Reshaping a nanobody against a LytTR family regulator

The nanobody covered a patch of strands and adjoining loops on a LytTR family transcriptional regulator from Bacteroidota, a surface that mixed aromatic and aliphatic side chains with polar and charged ones. Every structure and every effect on binding described here came from a model's predictions, and none was measured.

Target sequence, possibly a single domain of the protein: MPQSIVLHTISETHIVRVQDIIYCKGDGPYTFFNLVNGKHLLVSKPLKHYEEILAAPWFLRTHQSYLVNKNYVEKIARSEYLVLKNNEEIPVSSRRKNYILNALAAL

Starting nanobody: QVQLQESGGGLVQAGGSLRLSCKASGIILSFNAVTWYRQAPGKERELVALIFSSGWRYTVDSVKGRFTISRDNVQNTVYLEMNNLKPEDTAVYYCNAEDDSTKAAYWGQGTQVTVSS

The predicted pose of the binder on its target:
């Protein structure tokens, strides 16, 4: 896993440190990046592209459309969603629950 | 051929409300990601809200609970409902859409929002 990745938005090219990525939200050909310090980027590449780059064990595919940096996970609530350190809630799909619980226990 | 037209901006007192519209021709907004950006004088353009073709929506923390993005597929229009406006919301607001098939990006001309204290 690289220390930085290049994200091409429609207006700019950003060099982003992997540690600054809180989570990614995919939707078809797009991936939305939520970064530290209130920064947000939208890129025209599918989430699967970034899952191949932002690899386990540091990033967890919690849901078909979410890829989460486990360093920003605060807790797992009711085994249904993650609460992140920025207080955002990220779904965990039912088929991924045990994988996610095991990955978080290994921290 | 593709046009995005923002409207609904204006001068409003703090605590007031505005509804911005982004009406499109030549592109179907419901098939694409549509984003509202804003740019204040001397500042970089920043993402404010987005809506994906799936209907998934996001608003940034500074406007969460005050701004709502929505889409009317019949009118081919995306809205930004802005409530409890603050002077720091003063900016030119732009809508943006990217045509997934051509990867071409389209911007409106912008609409000015001015919030007086």
């Amino acid at each position: 896993m690289p220390q930085s990745i290049v994200l091409h938005t429609i207006s700019e090219t950003h060099i982003v440190r992997v540690q600054d990525i809180i989570y990614c939200k995919g939707d078809g050909p797009y991936t939305f990046f939520n970064l530290v310090n209130g920064k947000h980027l939208l890129v025209s590449k599918p989430l699967k592209h970034y899952e191949e780059i932002l690899a386990a064990p540091w990033f967890l595919r919690t849901h078909q459309s979410y890829l989460v940096n486990k360093n920003y996970v605060e807790k797992i609530a009711r085994s249904e969603y993650l609460v992140l350190k920025n207080n955002e809630e990220i779904p965990v799909s039912s088929r991924r629950k045990n994988y996610i619980l095991n990955a978080l226990a290994a921290l | 051929q593709v046009q995005l037209q923002e409207s609904g901006g204006g001068l409003v007192q703090a605590g007031g409300s505005l509804r911005l519209s982004c009406k499109a021709s030549g592109i179907i907004l419901s098939f694409n990601a549509v984003t509202w950006y804003r740019q204040a004088p001397g500042k970089e353009r920043e993402l404010v809200a987005l809506i994906f073709s799936s209907g998934w929506r996001y608003t940034v923390d500074s406007v969460k609970g005050r701004f709502t993005i929505s889409r009317d597929n019949v009118q081919n229009t995306v809205y930004l409902e802005m409530n409890n406006l603050k002077p720091e919301d003063t900016a030119v607001y732009y809508c943006n859409a990217e045509d997934d098939s051509t990867k071409a990006a389209y911007w409106g001309q912008g609409t000015q929002v001015t919030v007086s204290s």

Residues are numbered sequentially along each chain, without an antibody numbering scheme. Substitutions were always in the nanobody, and each candidate was compared with the parent sequence, the best design up to that point.

The first candidate combined N32Q in CDR1 with D100E in CDR3. Asn32 had grazed target Tyr30, and Asp100 had rested on target Pro29. Computed binding was essentially unchanged, so the parent sequence stayed. The longer side chains kept the same chemistry and the same partners.

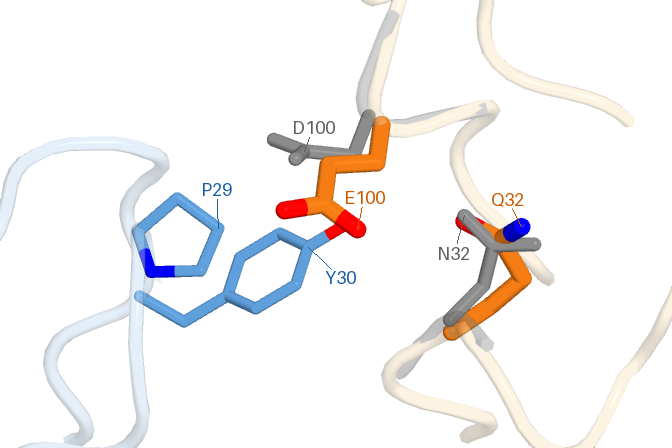
N32Q and D100E near target Pro29 and Tyr30, with old side chains in gray, new ones in orange and target residues in blue. In every panel, a dashed line is a polar contact in that particular model; the text follows the consensus of the predictions, so the two can differ.

E98R and D100H both altered CDR3. Glu98 had packed on target Tyr30, hydrogen bonded to it through the backbone and also bonded to target Ser44, while Asp100 had lain against Pro29. This candidate outperformed in silico and became the parent sequence. Arg98 lost the Ser44 bond but reached target Ile10 and Leu42, and His100 added packing on Tyr30. Replacing two acids with side chains offering more packing surface probably suited this largely nonpolar patch, though their contributions could not be separated.

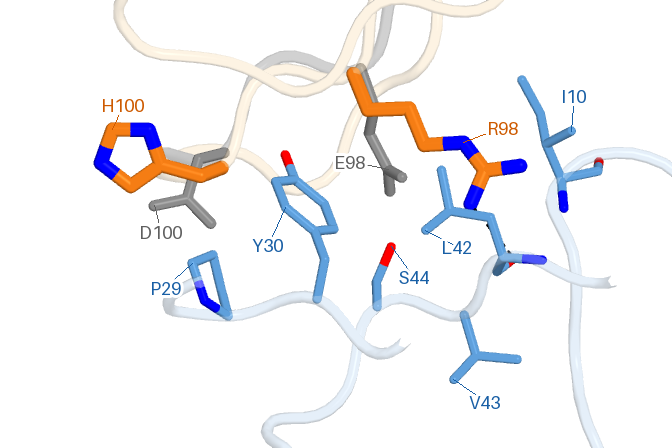
E98R and D100H beside target Ile10, Pro29, Tyr30, Leu42 and Ser44.

Next came S54K in CDR2 and A105D in CDR3. Ser54 had brushed target Asp27, and Ala105 had packed on target Ile10. The pair was computed to be unfavorable and was dropped. Lys54 formed no salt bridge with Asp27, while Asp105 put a charge against Ile10, where the cost of shedding water may have gone unrepaid.

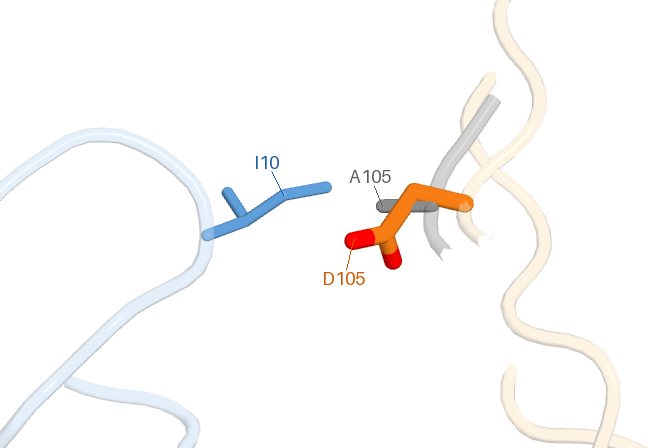
A105D beside target Ile10.

F52L and S53D changed neighbors in CDR2. Phe52 had packed against target Lys25, Asp27, Phe32 and Leu42, and Ser53 had hydrogen bonded to Asp27. Computed binding fell steeply, and the parent sequence was retained. The model could not place this candidate reliably. Leucine may have filled the ring's space poorly, and Asp53 could have repelled Asp27.

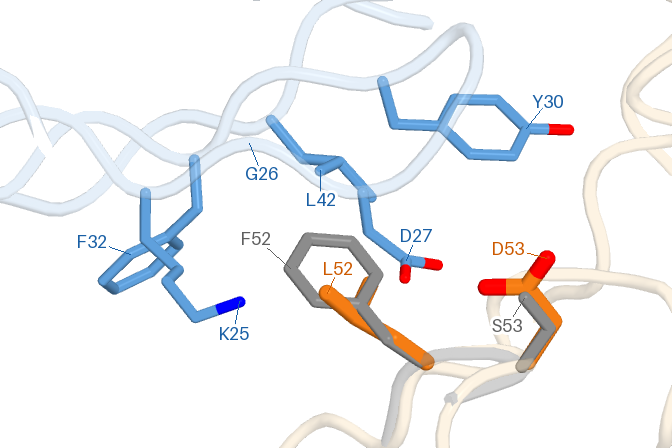
F52L and S53D laid onto the earlier design's pose, near target Lys25, Asp27, Phe32 and Leu42.

Another candidate paired Y58R in CDR2 with R98F. Tyr58 had packed on target Phe32, His40 and Glu88 and hydrogen bonded to Asn34, His40 and Glu88, while Arg98 had contacted target Ile10, Tyr30 and Leu42. It underperformed in silico and was set aside. Arg58 gained a salt bridge with Glu88 and a bond to target Tyr23 but lost the bonds to Asn34 and His40, and Phe98 traded Leu42 for Ser44. New framework contacts also appeared, so the contacts gave no clear explanation.

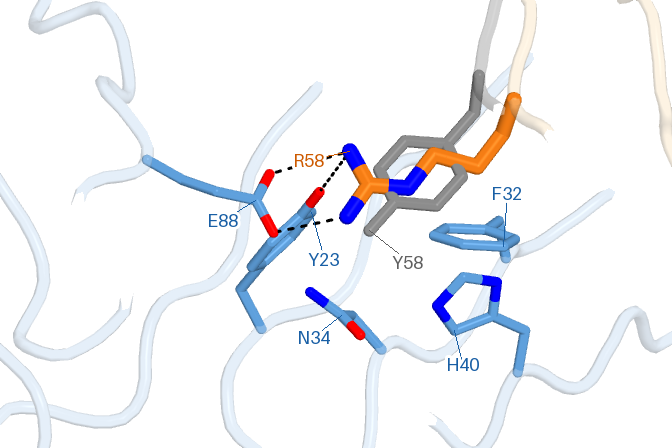
Y58R among target Tyr23, Phe32, Asn34, His40 and Glu88.

F52Y added a hydroxyl to the ring lying between target Lys25, Asp27, Phe32 and Leu42, while Y58F removed one from the residue bonded to target Asn34, His40 and Glu88. By the model, this candidate was far less likely to bind, and it was discarded. No dependable pose emerged. The enclosed site at position 52 may have lacked room for a hydroxyl, although the loss at 58 could also have mattered.

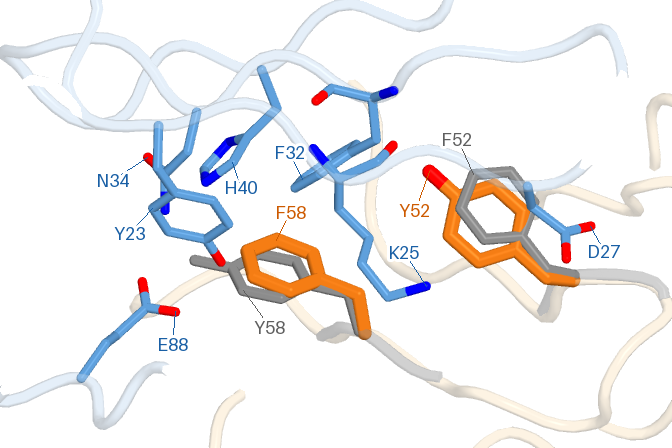
F52Y and Y58F laid onto the earlier design's pose, near target Lys25, Asp27, Phe32, Asn34, His40 and Glu88.

S54F and D99Y introduced aromatic rings in CDR2 and CDR3, where Ser54 had only skimmed target Asp27 and Asp99 had skimmed target Tyr30. Computed binding dropped sharply, leaving the parent sequence in place. The complex could not be modelled with confidence. Such light contacts did not explain the loss, though the rings might have crowded the interface or disturbed their loops.

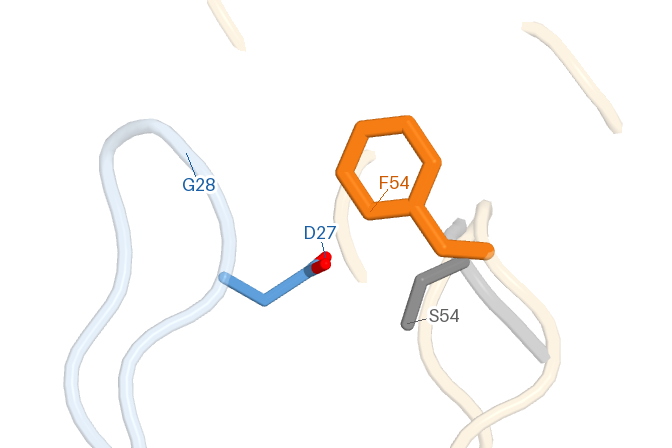
S54F laid onto the earlier design's pose, near target Asp27 and Gly28.

R98I and H100V replaced the arginine that touched target Ile10, Tyr30 and Leu42 and the histidine that touched Pro29 and Tyr30. The candidate performed about equally in silico and was not adopted. Ile98 kept Ile10 and Tyr30, including the backbone bond, while Val100 kept only Pro29. A positive charge at 98 therefore seemed dispensable.

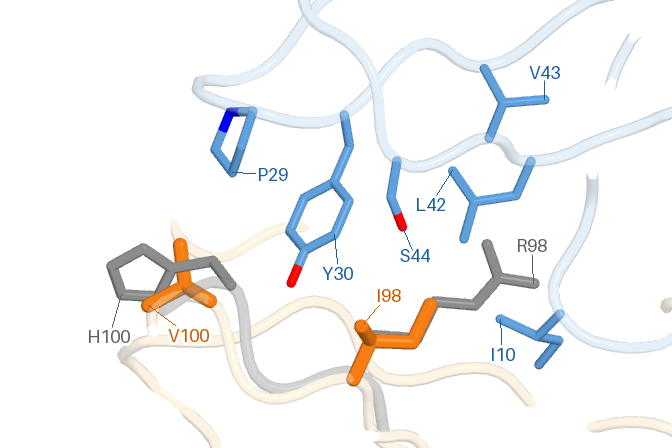
R98I and H100V beside target Ile10, Pro29, Tyr30 and Leu42.

W56V in CDR2 came with A105L. Trp56 had packed on target Lys25 and Phe32 and hydrogen bonded to Tyr66, while Ala105 had sat against target Ile10. The combination was computed to be strongly unfavorable and was rejected. Its placement on the target was uncertain. Valine offered neither the broad face nor the ring NH of tryptophan, a plausible cause, though Leu105 may have contributed.

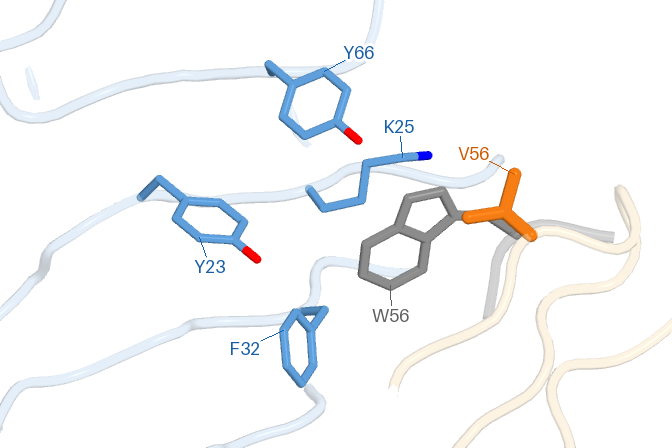
W56V laid onto the earlier design's pose, near target Tyr23, Lys25, Phe32 and Tyr66.

Y58S and S101A both shrank side chains. Tyr58 had engaged target Phe32, Asn34, His40 and Glu88, whereas Ser101 in CDR3 had made no persistent contact. Computed binding went up, and this became the parent sequence. Ser58 still packed on Phe32 and bonded to His40, and Ala101 stayed clear of the target. In the framework, Tyr37 now met target Ile10 and Asp61 met target Gly38. The smaller residue at 58 may have let the nanobody settle differently, though an indirect effect of Ala101 remained possible.

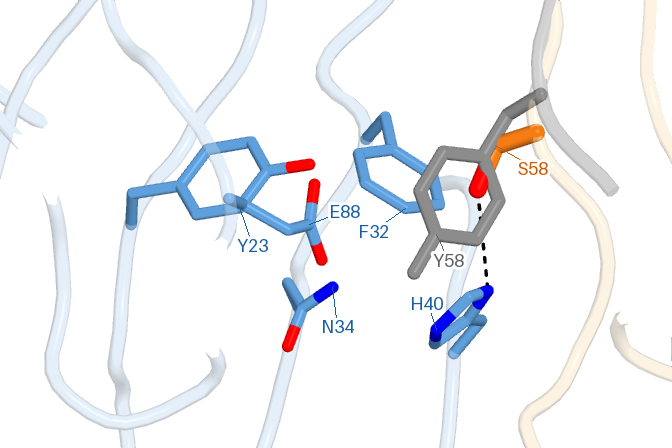
Y58S near target Phe32, Asn34, His40 and Glu88.

R98F was then combined with K103T in CDR3. In the new parent sequence, Arg98 had packed on target Ile10, Tyr30 and Leu42 and bonded to Ser44, while Lys103 had packed on target Pro29 and Ser44 and bonded to the Ser44 backbone. The model judged this candidate less likely to bind, and it was not kept. Phe98 again missed Leu42, Thr103 lost steady contact, and the bond from His100 to target Asp27 disappeared. Despite some gains in CDR1 and CDR2, CDR3 apparently fitted less well.

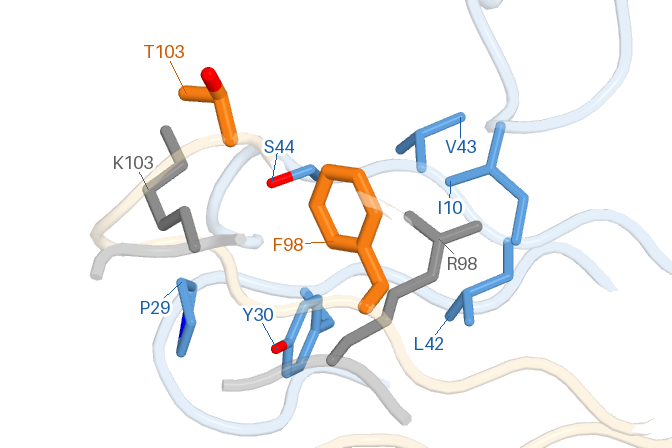
R98F and K103T near target Ile10, Pro29, Tyr30, Leu42 and Ser44.

A33I in CDR1 was tested with S53I. Ala33 had lightly touched target Asp27 and Tyr30, and Ser53 had hydrogen bonded to Asp27. The candidate underperformed badly in silico and went no further. No convincing complex was predicted. Ile53 had no hydroxyl to offer the aspartate, and the added bulk at either position may have caused crowding.

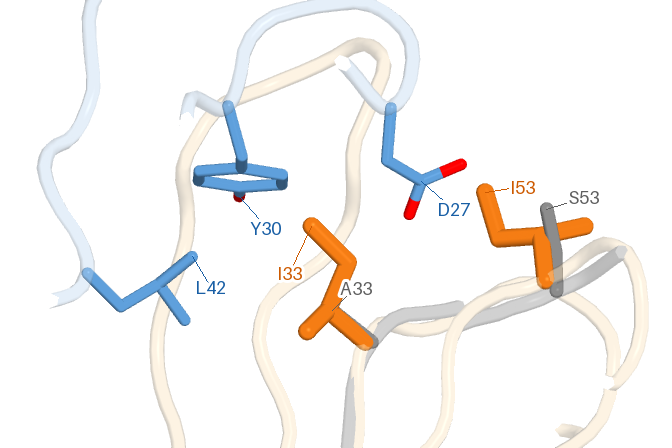
A33I and S53I laid onto the earlier design's pose, near target Asp27, Tyr30 and Leu42.

D99S and K103N followed. Asp99 had made a backbone hydrogen bond with target Tyr30, and Lys103 had reached target Pro29 and Ser44. Computed binding went down markedly, so the parent sequence stood. Both new residues merely grazed Tyr30, and Ser53 lost its bond to target Asp27. Like threonine, asparagine was probably too short to stand in for the lysine, while Ser99 may have altered the loop's shape.

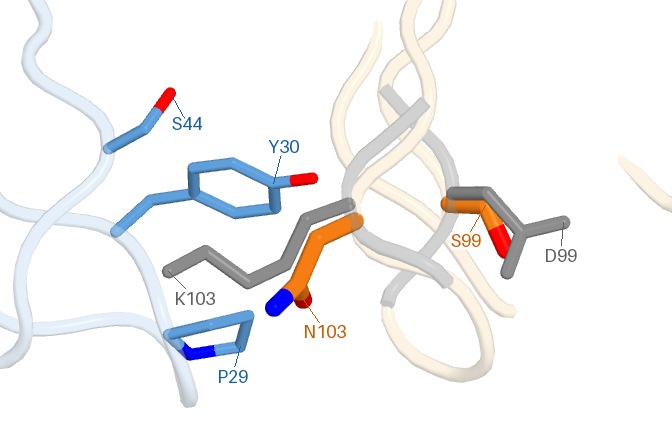
D99S and K103N near target Pro29, Tyr30 and Ser44.

A33V and A105N enlarged two alanines, the first in faint contact with target Asp27 and Tyr30, the second with target Ile10. The pair was computed to be roughly neutral and was not carried forward. Val33 packed on Tyr30, Asn105 packed on Ile10, and Ser53 gained a backbone bond to Asp27. Added contacts alone evidently did not ensure a predicted gain.

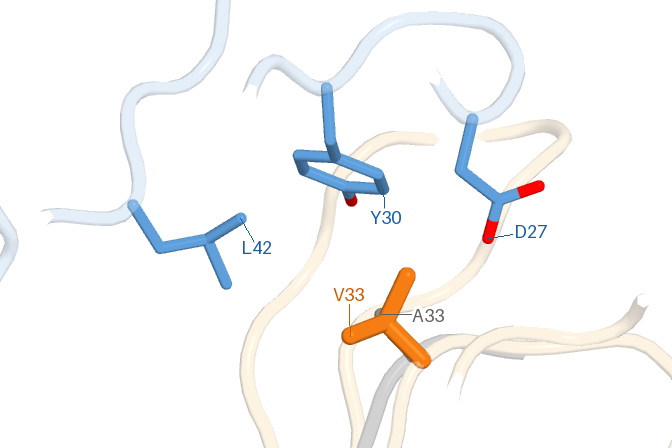
A33V near target Asp27, Tyr30 and Leu42.

F52Y and W56Y put tyrosine in place of two CDR2 aromatics. Both had packed on target Lys25 and Phe32, with Phe52 also touching Asp27 and Leu42 and Trp56 bonding to Tyr66. The candidate was much less likely to bind, by the model, and was abandoned. It had no reliable pose, as with the earlier Tyr52 candidate. Ring shape and hydrogen bonding groups seemed to matter beyond aromatic character alone.

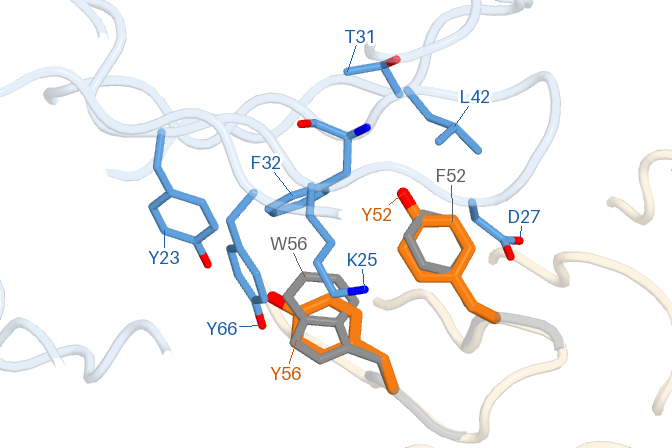
F52Y and W56Y laid onto the earlier design's pose, near target Lys25, Asp27, Phe32, Leu42 and Tyr66.

A33V returned alongside R98L. Ala33 had skirted target Asp27 and Tyr30, and Arg98 had contacted target Ile10, Tyr30, Leu42 and Ser44. This pair was computed to be favorable and gave the new parent sequence. Val33 packed on Tyr30, Leu98 packed on Tyr30 and Leu42, and Ser53 again gained the backbone bond to Asp27. Leucine probably suited this hydrophobic patch because it kept the Leu42 contact that isoleucine and phenylalanine had missed, without bringing a charge. Neither substitution was tested alone, so the credit was shared.

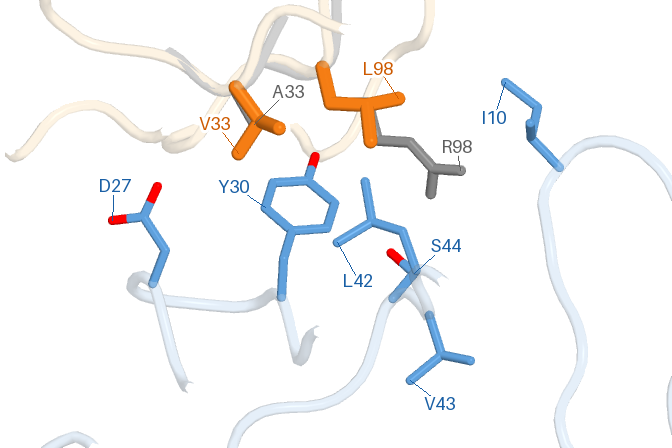
A33V and R98L near target Ile10, Asp27, Tyr30, Leu42 and Ser44.

N96F and H100T both lay in CDR3. Asn96 had been in marginal contact with target Ile10, while His100 had packed on target Asp27, Pro29 and Tyr30 and bonded to Asp27. Computed binding declined steeply, and both were discarded. Phe96 packed on Ile10, but Thr100 kept only Pro29, Lys103 left Pro29 and Ser44, and Trp56 left target Tyr23. Since valine at 100 had been tolerated in an earlier setting, the bulky Phe96 may have helped displace the loop.

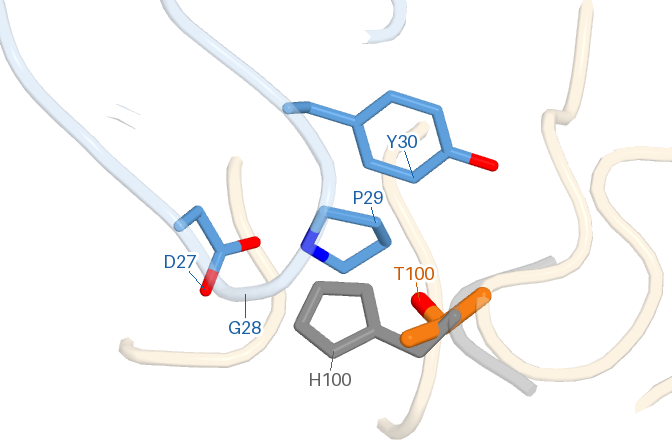
H100T near target Asp27, Pro29 and Tyr30.

W56F was paired with K103F. Trp56 had packed on target Tyr23, Lys25 and Phe32 and bonded to Tyr66, and Lys103 had engaged target Pro29 and Ser44. The candidate underperformed by a wide margin in silico and was not retained. Phe56 lost Tyr23 and Tyr66, Phe103 exchanged Ser44 for Tyr30, and both Ser53 and His100 lost bonds to target Asp27. Removing two side-chain hydrogen bond donors probably loosened both loops.

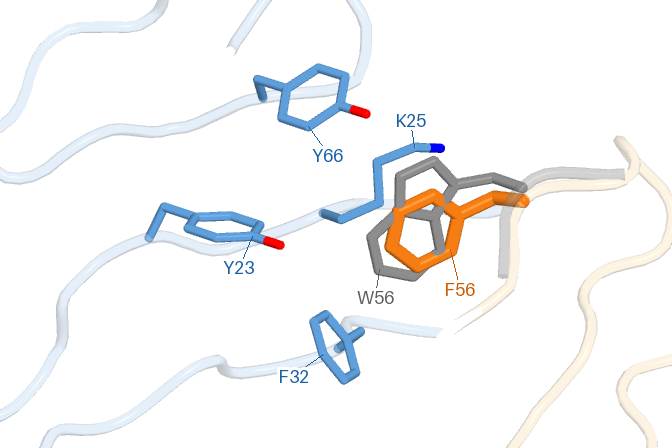
W56F near target Tyr23, Lys25, Phe32 and Tyr66.

The best design overall carried A33V, Y58S, E98L, D100H and S101A. It far outperformed the starting nanobody in silico, and its interface was predicted with confidence.

Final nanobody: QVQLQESGGGLVQAGGSLRLSCKASGIILSFNVVTWYRQAPGKERELVALIFSSGWRSTVDSVKGRFTISRDNVQNTVYLEMNNLKPEDTAVYYCNALDHATKAAYWGQGTQVTVSS

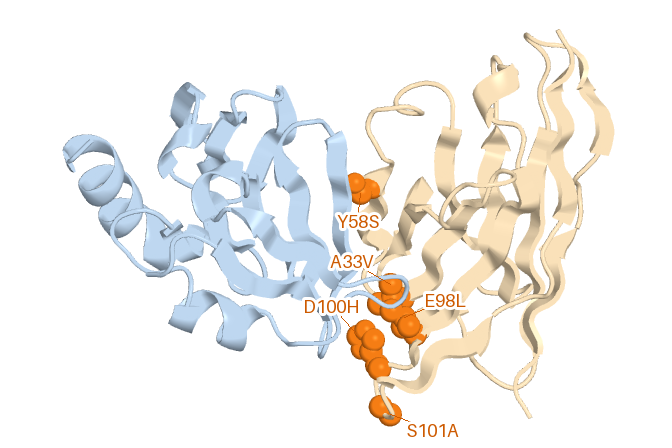
The whole final complex, with the target in pale blue, the nanobody in pale orange and side chains that differ from the start as orange spheres.

Although substitutions were only tested in pairs, the predictions favored a consistent design. In CDR2, they favored Phe52 and Trp56 against target Lys25 and Phe32, with the tryptophan also bonding to Tyr66, and small hydroxyl side chains at 53 and 58 for target Asp27 and His40. Around target Tyr30, they favored compact hydrophobic residues, Val33 and Leu98, with the leucine extending to Leu42. CDR3 did best with Asp99 bonding to Tyr30 through the backbone, His100 spanning Asp27, Pro29 and Tyr30, and the long Lys103 reaching Ser44, while Tyr37, Ala105 and Trp107 covered target Ile10. The changes to avoid, by these predictions, were any of the tested replacements at 52, 53, 56 or 103, even conservative ones, along with new aromatic rings at 54, 96, 98 or 99 and an acid at 105.